# Binding Beside an Acidic Helix: A Worked Example

A protein surface that is greasy in one place and charged a few residues away poses a double problem. A binder must bury hydrophobic side chains against the first part and still satisfy the polar groups of the second. The target here, 6016_t:CDS:1 from Mucoromycota, has such a surface, and the binder is a 63-residue miniprotein. Every structure and every verdict on binding below is computed from models, not measured at the bench.

Target sequence: MSICEFENYHGFYVPKEGATKGVIVVQEWWGLNDNIKDLARQVADRGFHAIAPDLYHGKTAKTVDEASHLMTGLDWDDALNMIGAAARFLKANGALKATYQQNGVVGYCMGGAVSIAAAARVPEIDAAAPFYGIPPASIADPATIRIPLQLHFGAKDEVPMSSPKAVEKLEETLKSSNVEYELHIYDAGHAFMNKTRPEAYHQASAELAFERVITFFTQKL

Starting binder sequence: MLVYMFKNSDGYVYLVYKIGDDTYLAAIFDPDYDDDDYDPEYASDVYELNEKQLEILLWFGFL

Folding the sequences together gives this model.
Amino acid sequence: MSICEFENYHGFYVPKEGATKGVIVVQEWWGLNDNIKDLARQVADRGFHAIAPDLYHGKTAKTVDEASHLMTGLDWDDALNMIGAAARFLKANGALKATYQQNGVVGYCMGGAVSIAAAARVPEIDAAAPFYGIPPASIADPATIRIPLQLHFGAKDEVPMSSPKAVEKLEETLKSSNVEYELHIYDAGHAFMNKTRPEAYHQASAELAFERVITFFTQKL
Amino acid sequence: MLVYMFKNSDGYVYLVYKIGDDTYLAAIFDPDYDDDDYDPEYASDVYELNEKQLEILLWFGFL
């Protein structure tokens, strides 16, 4: 089953026979597209039930103006409710008799920011691996996070929400709150995980980061 | 009144106008726009924002 329904939401579900853990894969501002579906498949291939929720309810963007319009219209409270619903779906409907104890969240760009917000605000999430995205303070307070984090950012990233300056402020907050975290900085720019955008993709960083995420979820879920 | 103007890494130009107390207008121009004068009538997209949505646009808008 590729597209599924859960609590009146939709998502791309990749069940893994015998897996006892789940991972929620959160889209970029482009929508639930082939890039995100492929990332969900890769996570499932490594021994997790995976689901990529459809934050844009069937819409995707091909151009910056379309993506910007969809992103600015995102209802963040509903998006976080959807992350919680996805976690409950994985626990209740894990394919093939799986018994789940814990669910992780991994997300990219906008989805990175959503992953941090979920770590702060969604009790069903047990570990988070955000990529190059930090939510504005009005959406979530990182000082409240009490689950393990594995943070992934590019040294060359000039986007305000993922810039070295934004990362420095995030790390300062996490240090003062005594939360368990890892911070990984790559010699790469924004969206270095996205194979469909060759101007952004950085293979060495992407491969290393993916292995780190898998190790992290194996250890912390 | 124009309150923000910026260009993202792909060359898109954003113009943001304040048009009311909690109301802004975003005009987005793609990189192929070939005029020195950015006229919202020729933007690739134009839409209204409240202050919360503007915060989101500015925080993420350099994508």

The target's greasy ground includes W29, M71, W76, M110, P135, P136, V159 and M161. Its polar side includes D65, S68, H69 and T72, with R197 offering a positive charge. In the starting design, the binder's C-terminal helix and tail cover the greasy ground, while its strands face the polar side. Binder D10 forms a salt bridge with the target's R197, but binder D45 sits near the target's D65, a like charge. Each round below tests substitutions on the working design, meaning the best one so far.

## The helix, the tail and the greasy ground

The first round combines Y14->S, Y47->A and F60->V. Predicted binding is far weaker than that of the starting design, which remains the working design. Y14 touches the target's S68, Y47 rests on H69 and hydrogen-bonds to T72, and F60 reaches M71, W76, A113, P136 and M161. With all three cut back, the model finds no arrangement it trusts, so the new contacts cannot be read. The shared loss of aromatic bulk is a plausible cause, but the round cannot divide the blame.

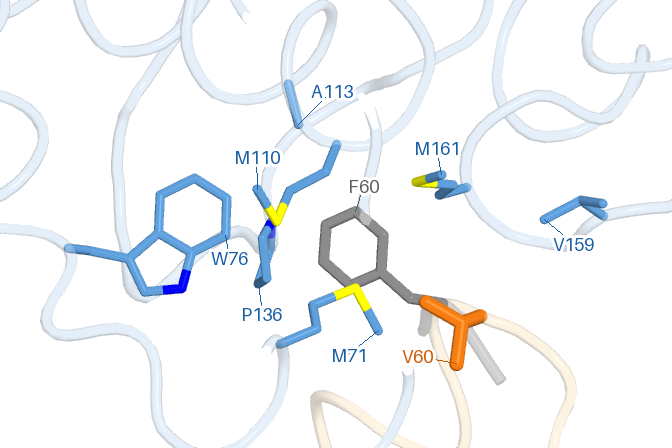
Binder substitution F60->V near the target's M71, W76, A113, P136 and M161, with the old side chain gray, the new one orange and the target's residues blue. The close-ups each come from a single predicted structure, whose polar contacts are dashed; the discussion ignores those that don't recur across predictions.

The next round makes one substitution in the C-terminal tail, L63->M. The model expects binding to rise, and M63 joins the working design. L63 already touches the target's W29, C109, V159, M161 and H190; M63 keeps all of these and adds M71. Methionine's longer, flexible and still hydrophobic side chain probably suits this pocket. Nearby, F60 trades P136 for M110.

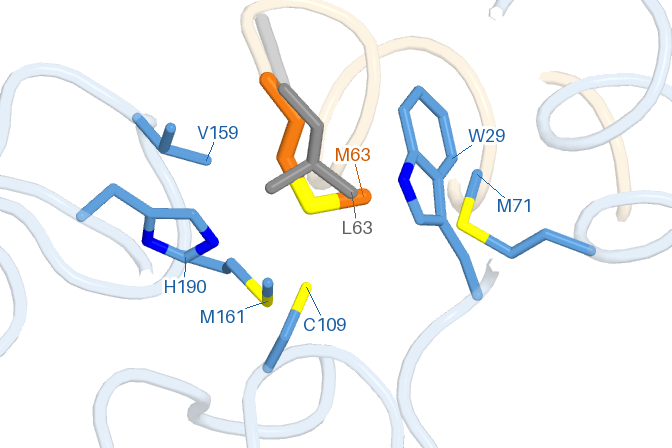
Binder substitution L63->M among the target's W29, M71, C109, V159, M161 and H190.

Now the helix residue W59 is changed alone, W59->Q. The substitution appears detrimental to binding, by prediction, and is set aside. W59 hydrogen-bonds through its side chain to the backbone of the target's I134 and lies against I134, P135, P136, P160 and M161. Q59 keeps a backbone-to-backbone hydrogen bond with M161, but its side chain touches only P136 and loses the bond to I134. A likely reason is that glutamine offers no aromatic surface to these prolines.

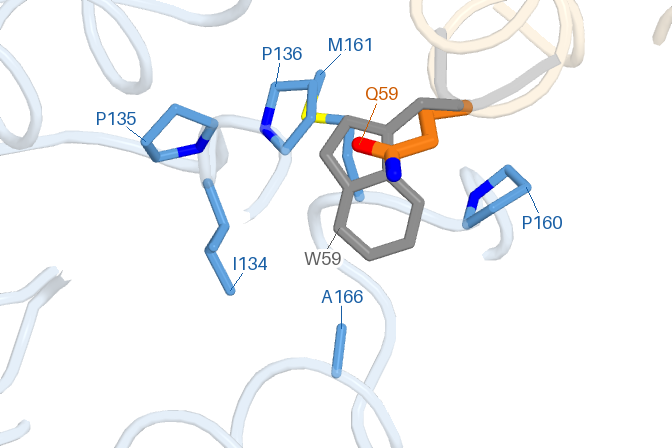
Binder substitution W59->Q beside the target's I134, P135, P136, P160 and M161.

The same helix position is tried again with a strand substitution: Y47->F and W59->H. Predicted binding improves on the working design, and both are carried forward. H59 retains the side-chain hydrogen bond to the backbone of I134 and touches P135, P136 and M161, though it gives up W59's other contacts. F47 loses the hydrogen bond to the target's T72 but lies against both T72 and H69. Histidine, smaller than tryptophan yet aromatic and polar, plausibly suits this mixed spot; how much each substitution contributes is unknown.

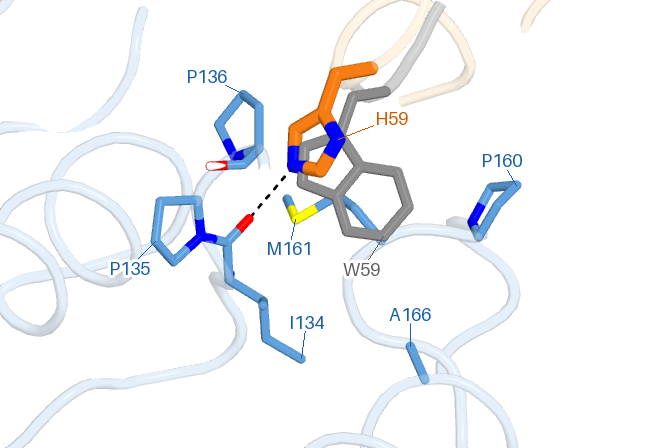
Binder substitution W59->H beside the target's I134, P135, P136 and M161.

## The strands and the acidic helix

Attention moves to the binder's first loop and the strand after it, with D10->A and Y12->N. The model expects binding to fall, and the working design stands. D10 holds the salt bridge to the target's R197; A10 has no steady contact. N12 still touches V64, as Y12 does, while neighboring Y14 loses S68. The missing charge pair is the clearest candidate for the loss, though the two substitutions are not separated.

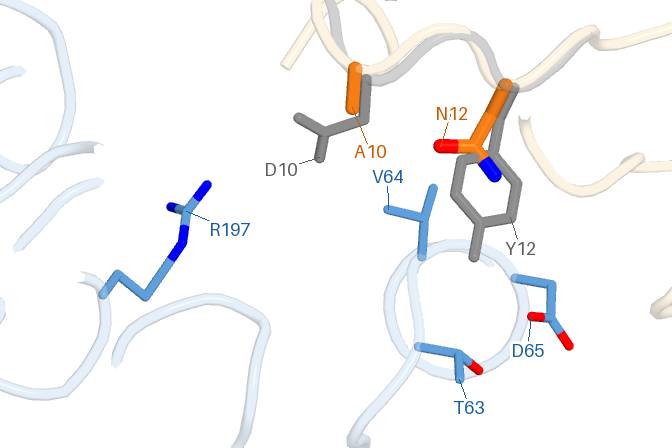
Binder substitutions D10->A and Y12->N near the target's V64, D65 and R197.

The next pair joins strand to helix: S44->Y and H59->V. Together they appear strongly detrimental to predicted binding, and neither is kept. S44 is a small residue against the target's D65, and H59 supplies the bond to the backbone of I134. The model no longer settles on a dependable arrangement. Valine's side chain cannot hydrogen-bond, which may contribute, but the bulky Y44 could matter as much.

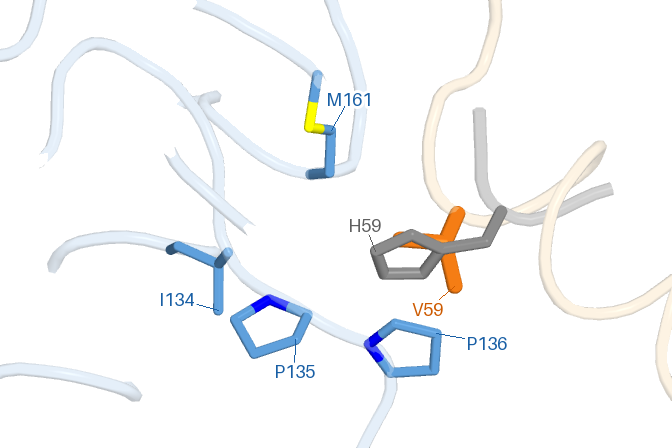
Binder substitution H59->V near the target's I134, P135, P136 and M161.

Three substitutions follow: Y12->K, F47->L and L57->M. Binding is predicted to be far weaker than in the working design, which is unchanged. K12 leaves V64 and forms a salt bridge with the target's D65. L47, however, only grazes H69, where F47 covers H69 and T72. M57 has only a marginal contact with T72, Y14 loses its contact and hydrogen bond with S68, and I28 loses D65. The new charge pair apparently does not repay these losses.

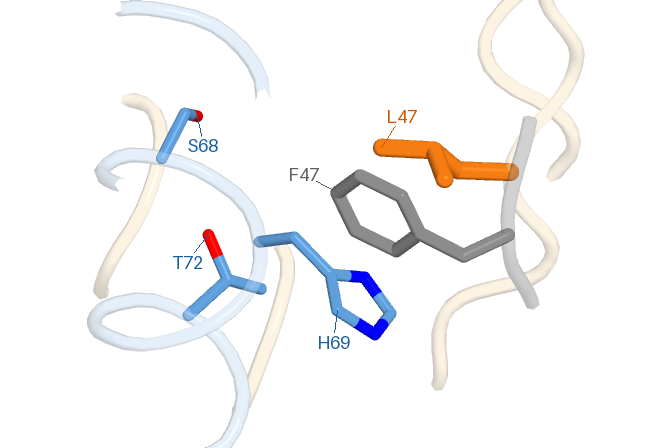
Binder substitution F47->L near the target's S68, H69 and T72.

A lysine is next offered to D65 from another strand, with S44->K and L57->V. The model expects binding to fall, so the working design keeps S44 and L57. K44 does form a salt bridge with the target's D65, and V57 makes a firmer contact with T72 than L57 does. Binder D45 loses its contact with D65, but little else is lost. The contacts do not explain this result.

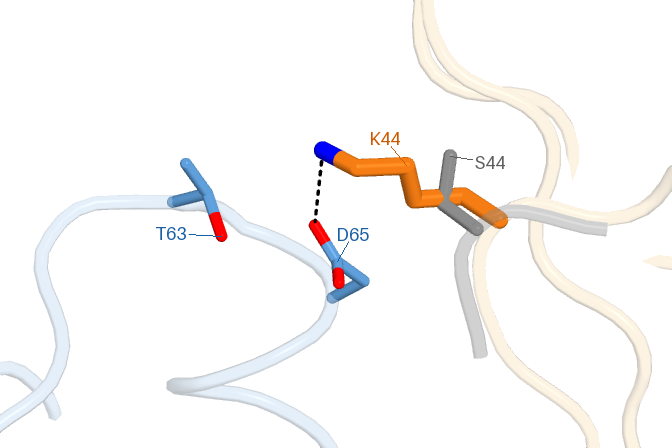
Binder substitution S44->K near the target's T63 and D65.

The following round sets Y12->F, F47->L and E55->K. This trio appears highly detrimental to predicted binding, and the working design continues as before. F12 stays on V64, and L47 touches S68 and H69 but not T72. E55's hydrogen bond to the target's S138 disappears, K55 finds no steady partner, and D45 loses its hydrogen bond to H69. Lost polar pairing may explain part of the drop; the substitutions cannot be ranked.

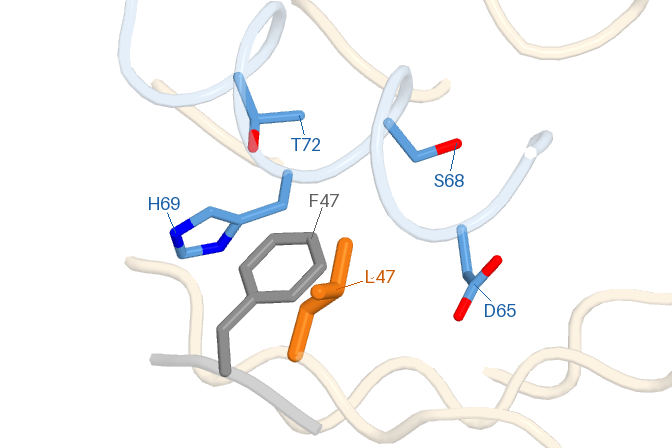
Binder substitution F47->L near the target's S68, H69 and T72.

## Across the strands, helix and tail

Another trio spans strand and helix: Y12->I, L49->S and F60->V. Predicted binding is far weaker relative to the working design, and all three are dropped. Y12 covers the target's V64, L49 covers T72, and F60 fills the space among M71, W76, A113, P136 and M161. No reliable arrangement emerges. Less hydrophobic surface at L49 and F60 is a reasonable suspicion, not an isolated cause.

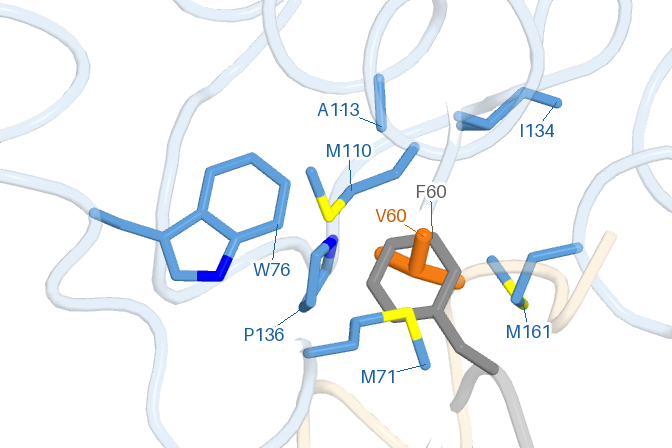
Binder substitution F60->V near the target's M71, W76, A113, P136 and M161.

F60 is tested with a larger aliphatic residue in I28->M, L57->A and F60->I. The model expects binding to fall steeply, and the working design is retained. I28 touches the target's D65, L57 lies marginally near S68 and T72, and F60 is the broadest contact of the three. Again the arrangement is too uncertain to read. Isoleucine is hydrophobic but not aromatic, which may matter here, though its companions cloud the test.

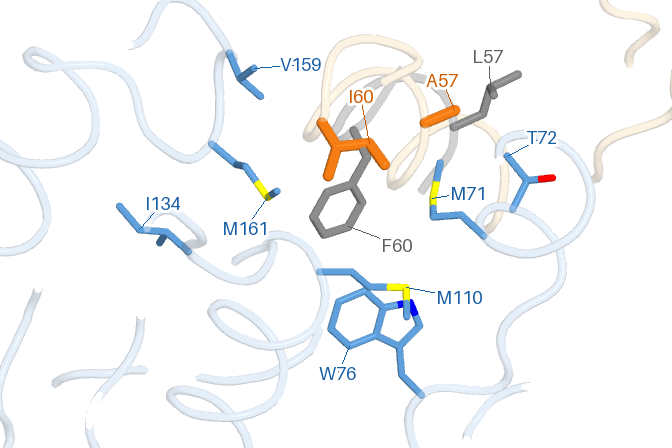
Binder substitutions L57->A and F60->I near the target's M71, T72, W76 and M161.

The next round replaces F47->M, F62->L and M63->L. As a group they appear detrimental to predicted binding, and the working design is not altered. M47 touches S68 and H69 but leaves T72. L62 keeps F62's contact with the target's P160. L63 gains H190 but loses M161, while F60 loses P136. The thinner hydrophobic coverage offers a partial explanation.

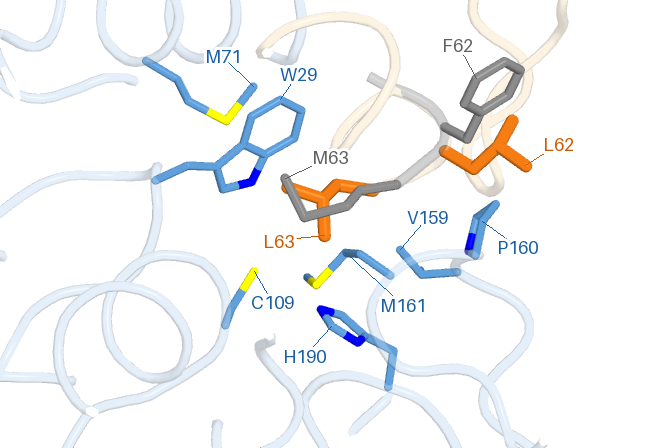
Binder substitutions F62->L and M63->L near the target's W29, C109, V159, P160, M161 and H190.

Loop, strand and helix change together in S9->I, D45->L and I56->M. Binding is predicted to improve on the working design, and all three are carried forward. S9 has no steady contact, whereas I9 lies against the target's E158 and V159. L45 still touches D65 and H69; it gives up a hydrogen bond to H69 but removes the negative charge facing D65. M56 touches W76, P136 and I139, where I56 touches M71 and W76. Added hydrophobic contact and relief of like charges both fit the gain, in unknown shares.

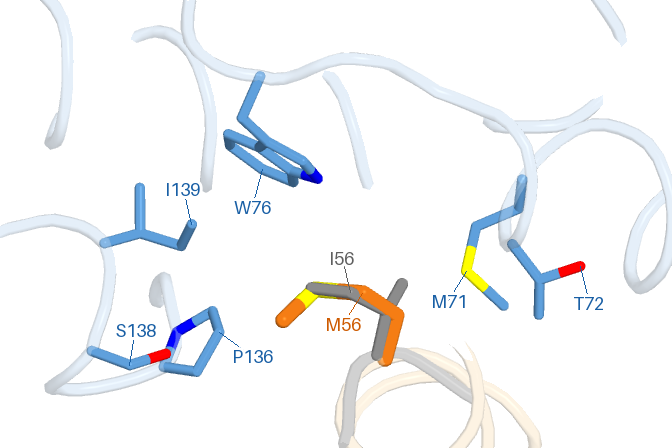
Binder substitution I56->M near the target's M71, W76, P136 and I139.

## The H69 patch and the V64 strand

With F47 now resting on the target's S68 and H69, the next round tries F47->Y and F62->V. The model expects binding to fall, and both phenylalanines stay. Y47 recovers a hydrogen bond to T72 and keeps H69, but loses S68. V62 only skims P160, and M63 loses H190. The smaller V62 probably covers less surface, and the regained hydrogen bond does not rescue the pair.

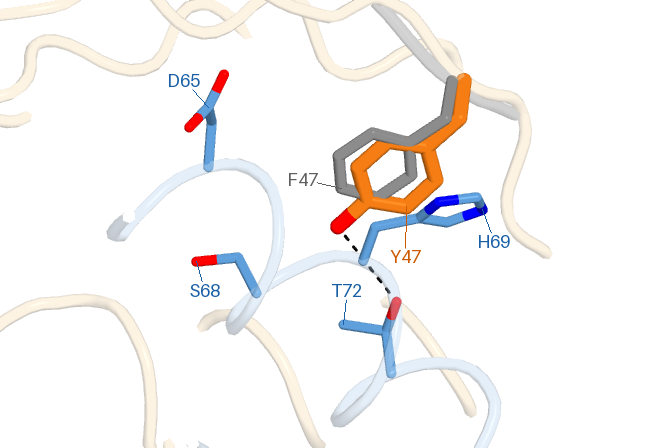
Binder substitution F47->Y near the target's S68, H69 and T72.

A related pair is Y12->F with F62->I. It appears detrimental to predicted binding, and the working design holds. F12 keeps V64 and adds D65, I62 stays on P160, and D10 gains V64. The only contact lost is M63's with the target's H190. That is too little to account for the result with confidence.

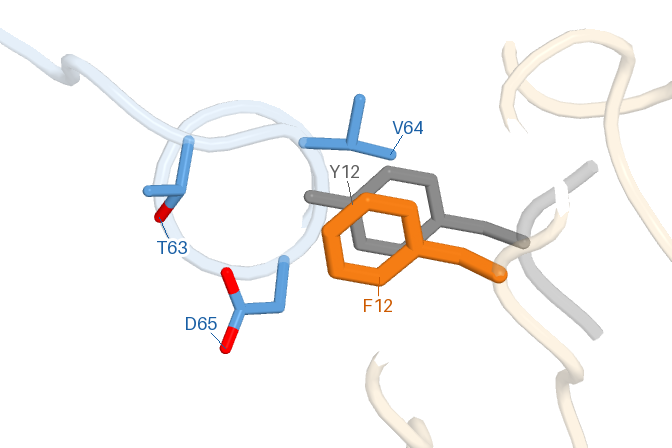
Binder substitution Y12->F near the target's V64 and D65.

Y12->M is then paired with a helix substitution, Q53->Y. Predicted binding is far weaker than in the working design, and neither is adopted. M12 stays on V64, and Y53 touches G73 as well as Q53's partner, T72. Yet D10 loses its salt bridge with the target's R197, F47 loses S68, and L49 loses T72. The added bulk at position 53 may disturb its surroundings, but Y12->M is not excluded as a cause.

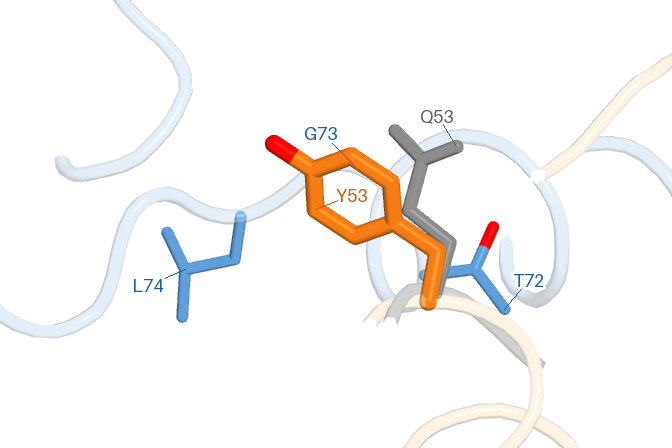
Binder substitution Q53->Y near the target's T72 and G73.

The best design overall is therefore the one carrying S9->I, D45->L, Y47->F, I56->M, W59->H and L63->M. Its predicted binding is far better than the starting design's.

Final binder sequence: MLVYMFKNIDGYVYLVYKIGDDTYLAAIFDPDYDDDDYDPEYASLVFELNEKQLEMLLHFGFM

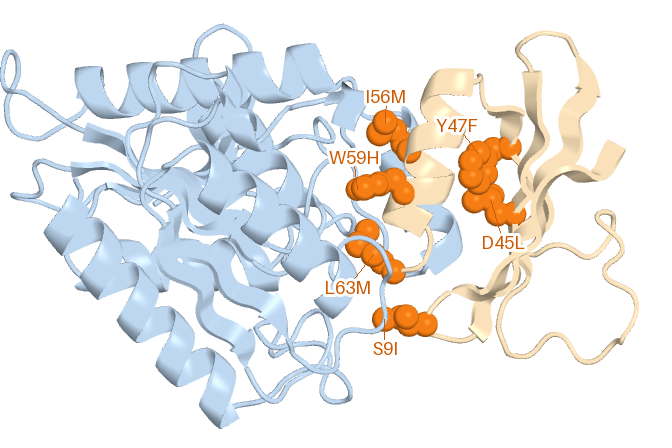
The whole final complex, with the target pale blue, the binder pale orange and the side chains that differ from the start shown as orange spheres.

## What this target wants from a binder

The predictions favor a broad hydrophobic anchor on the target's greasy ground. At position 63, methionine is the best-supported choice, since L63->M succeeds alone. F60 deserves to be kept: every round that trims it to valine or isoleucine fails badly, though always in company. At position 59, the favored side chain touches the prolines and hydrogen-bonds to the backbone of I134. Histidine does both; glutamine, tested alone, is worse.

On the polar side, phenylalanine at position 47 is favored over the alternatives tried, though none was tested alone. Y12 is also best left in place, for reasons its contacts do not reveal. D10 is worth keeping for R197, and E55 for S138, with the same caution about grouped substitutions. Near D65, leucine at position 45 belongs to a successful group, whereas lysines at positions 12 and 44 form salt bridges without a predicted gain. The habits to avoid are trimming large hydrophobic contacts, giving up established polar partners, and assuming that a new charge pair will pay for what it displaces.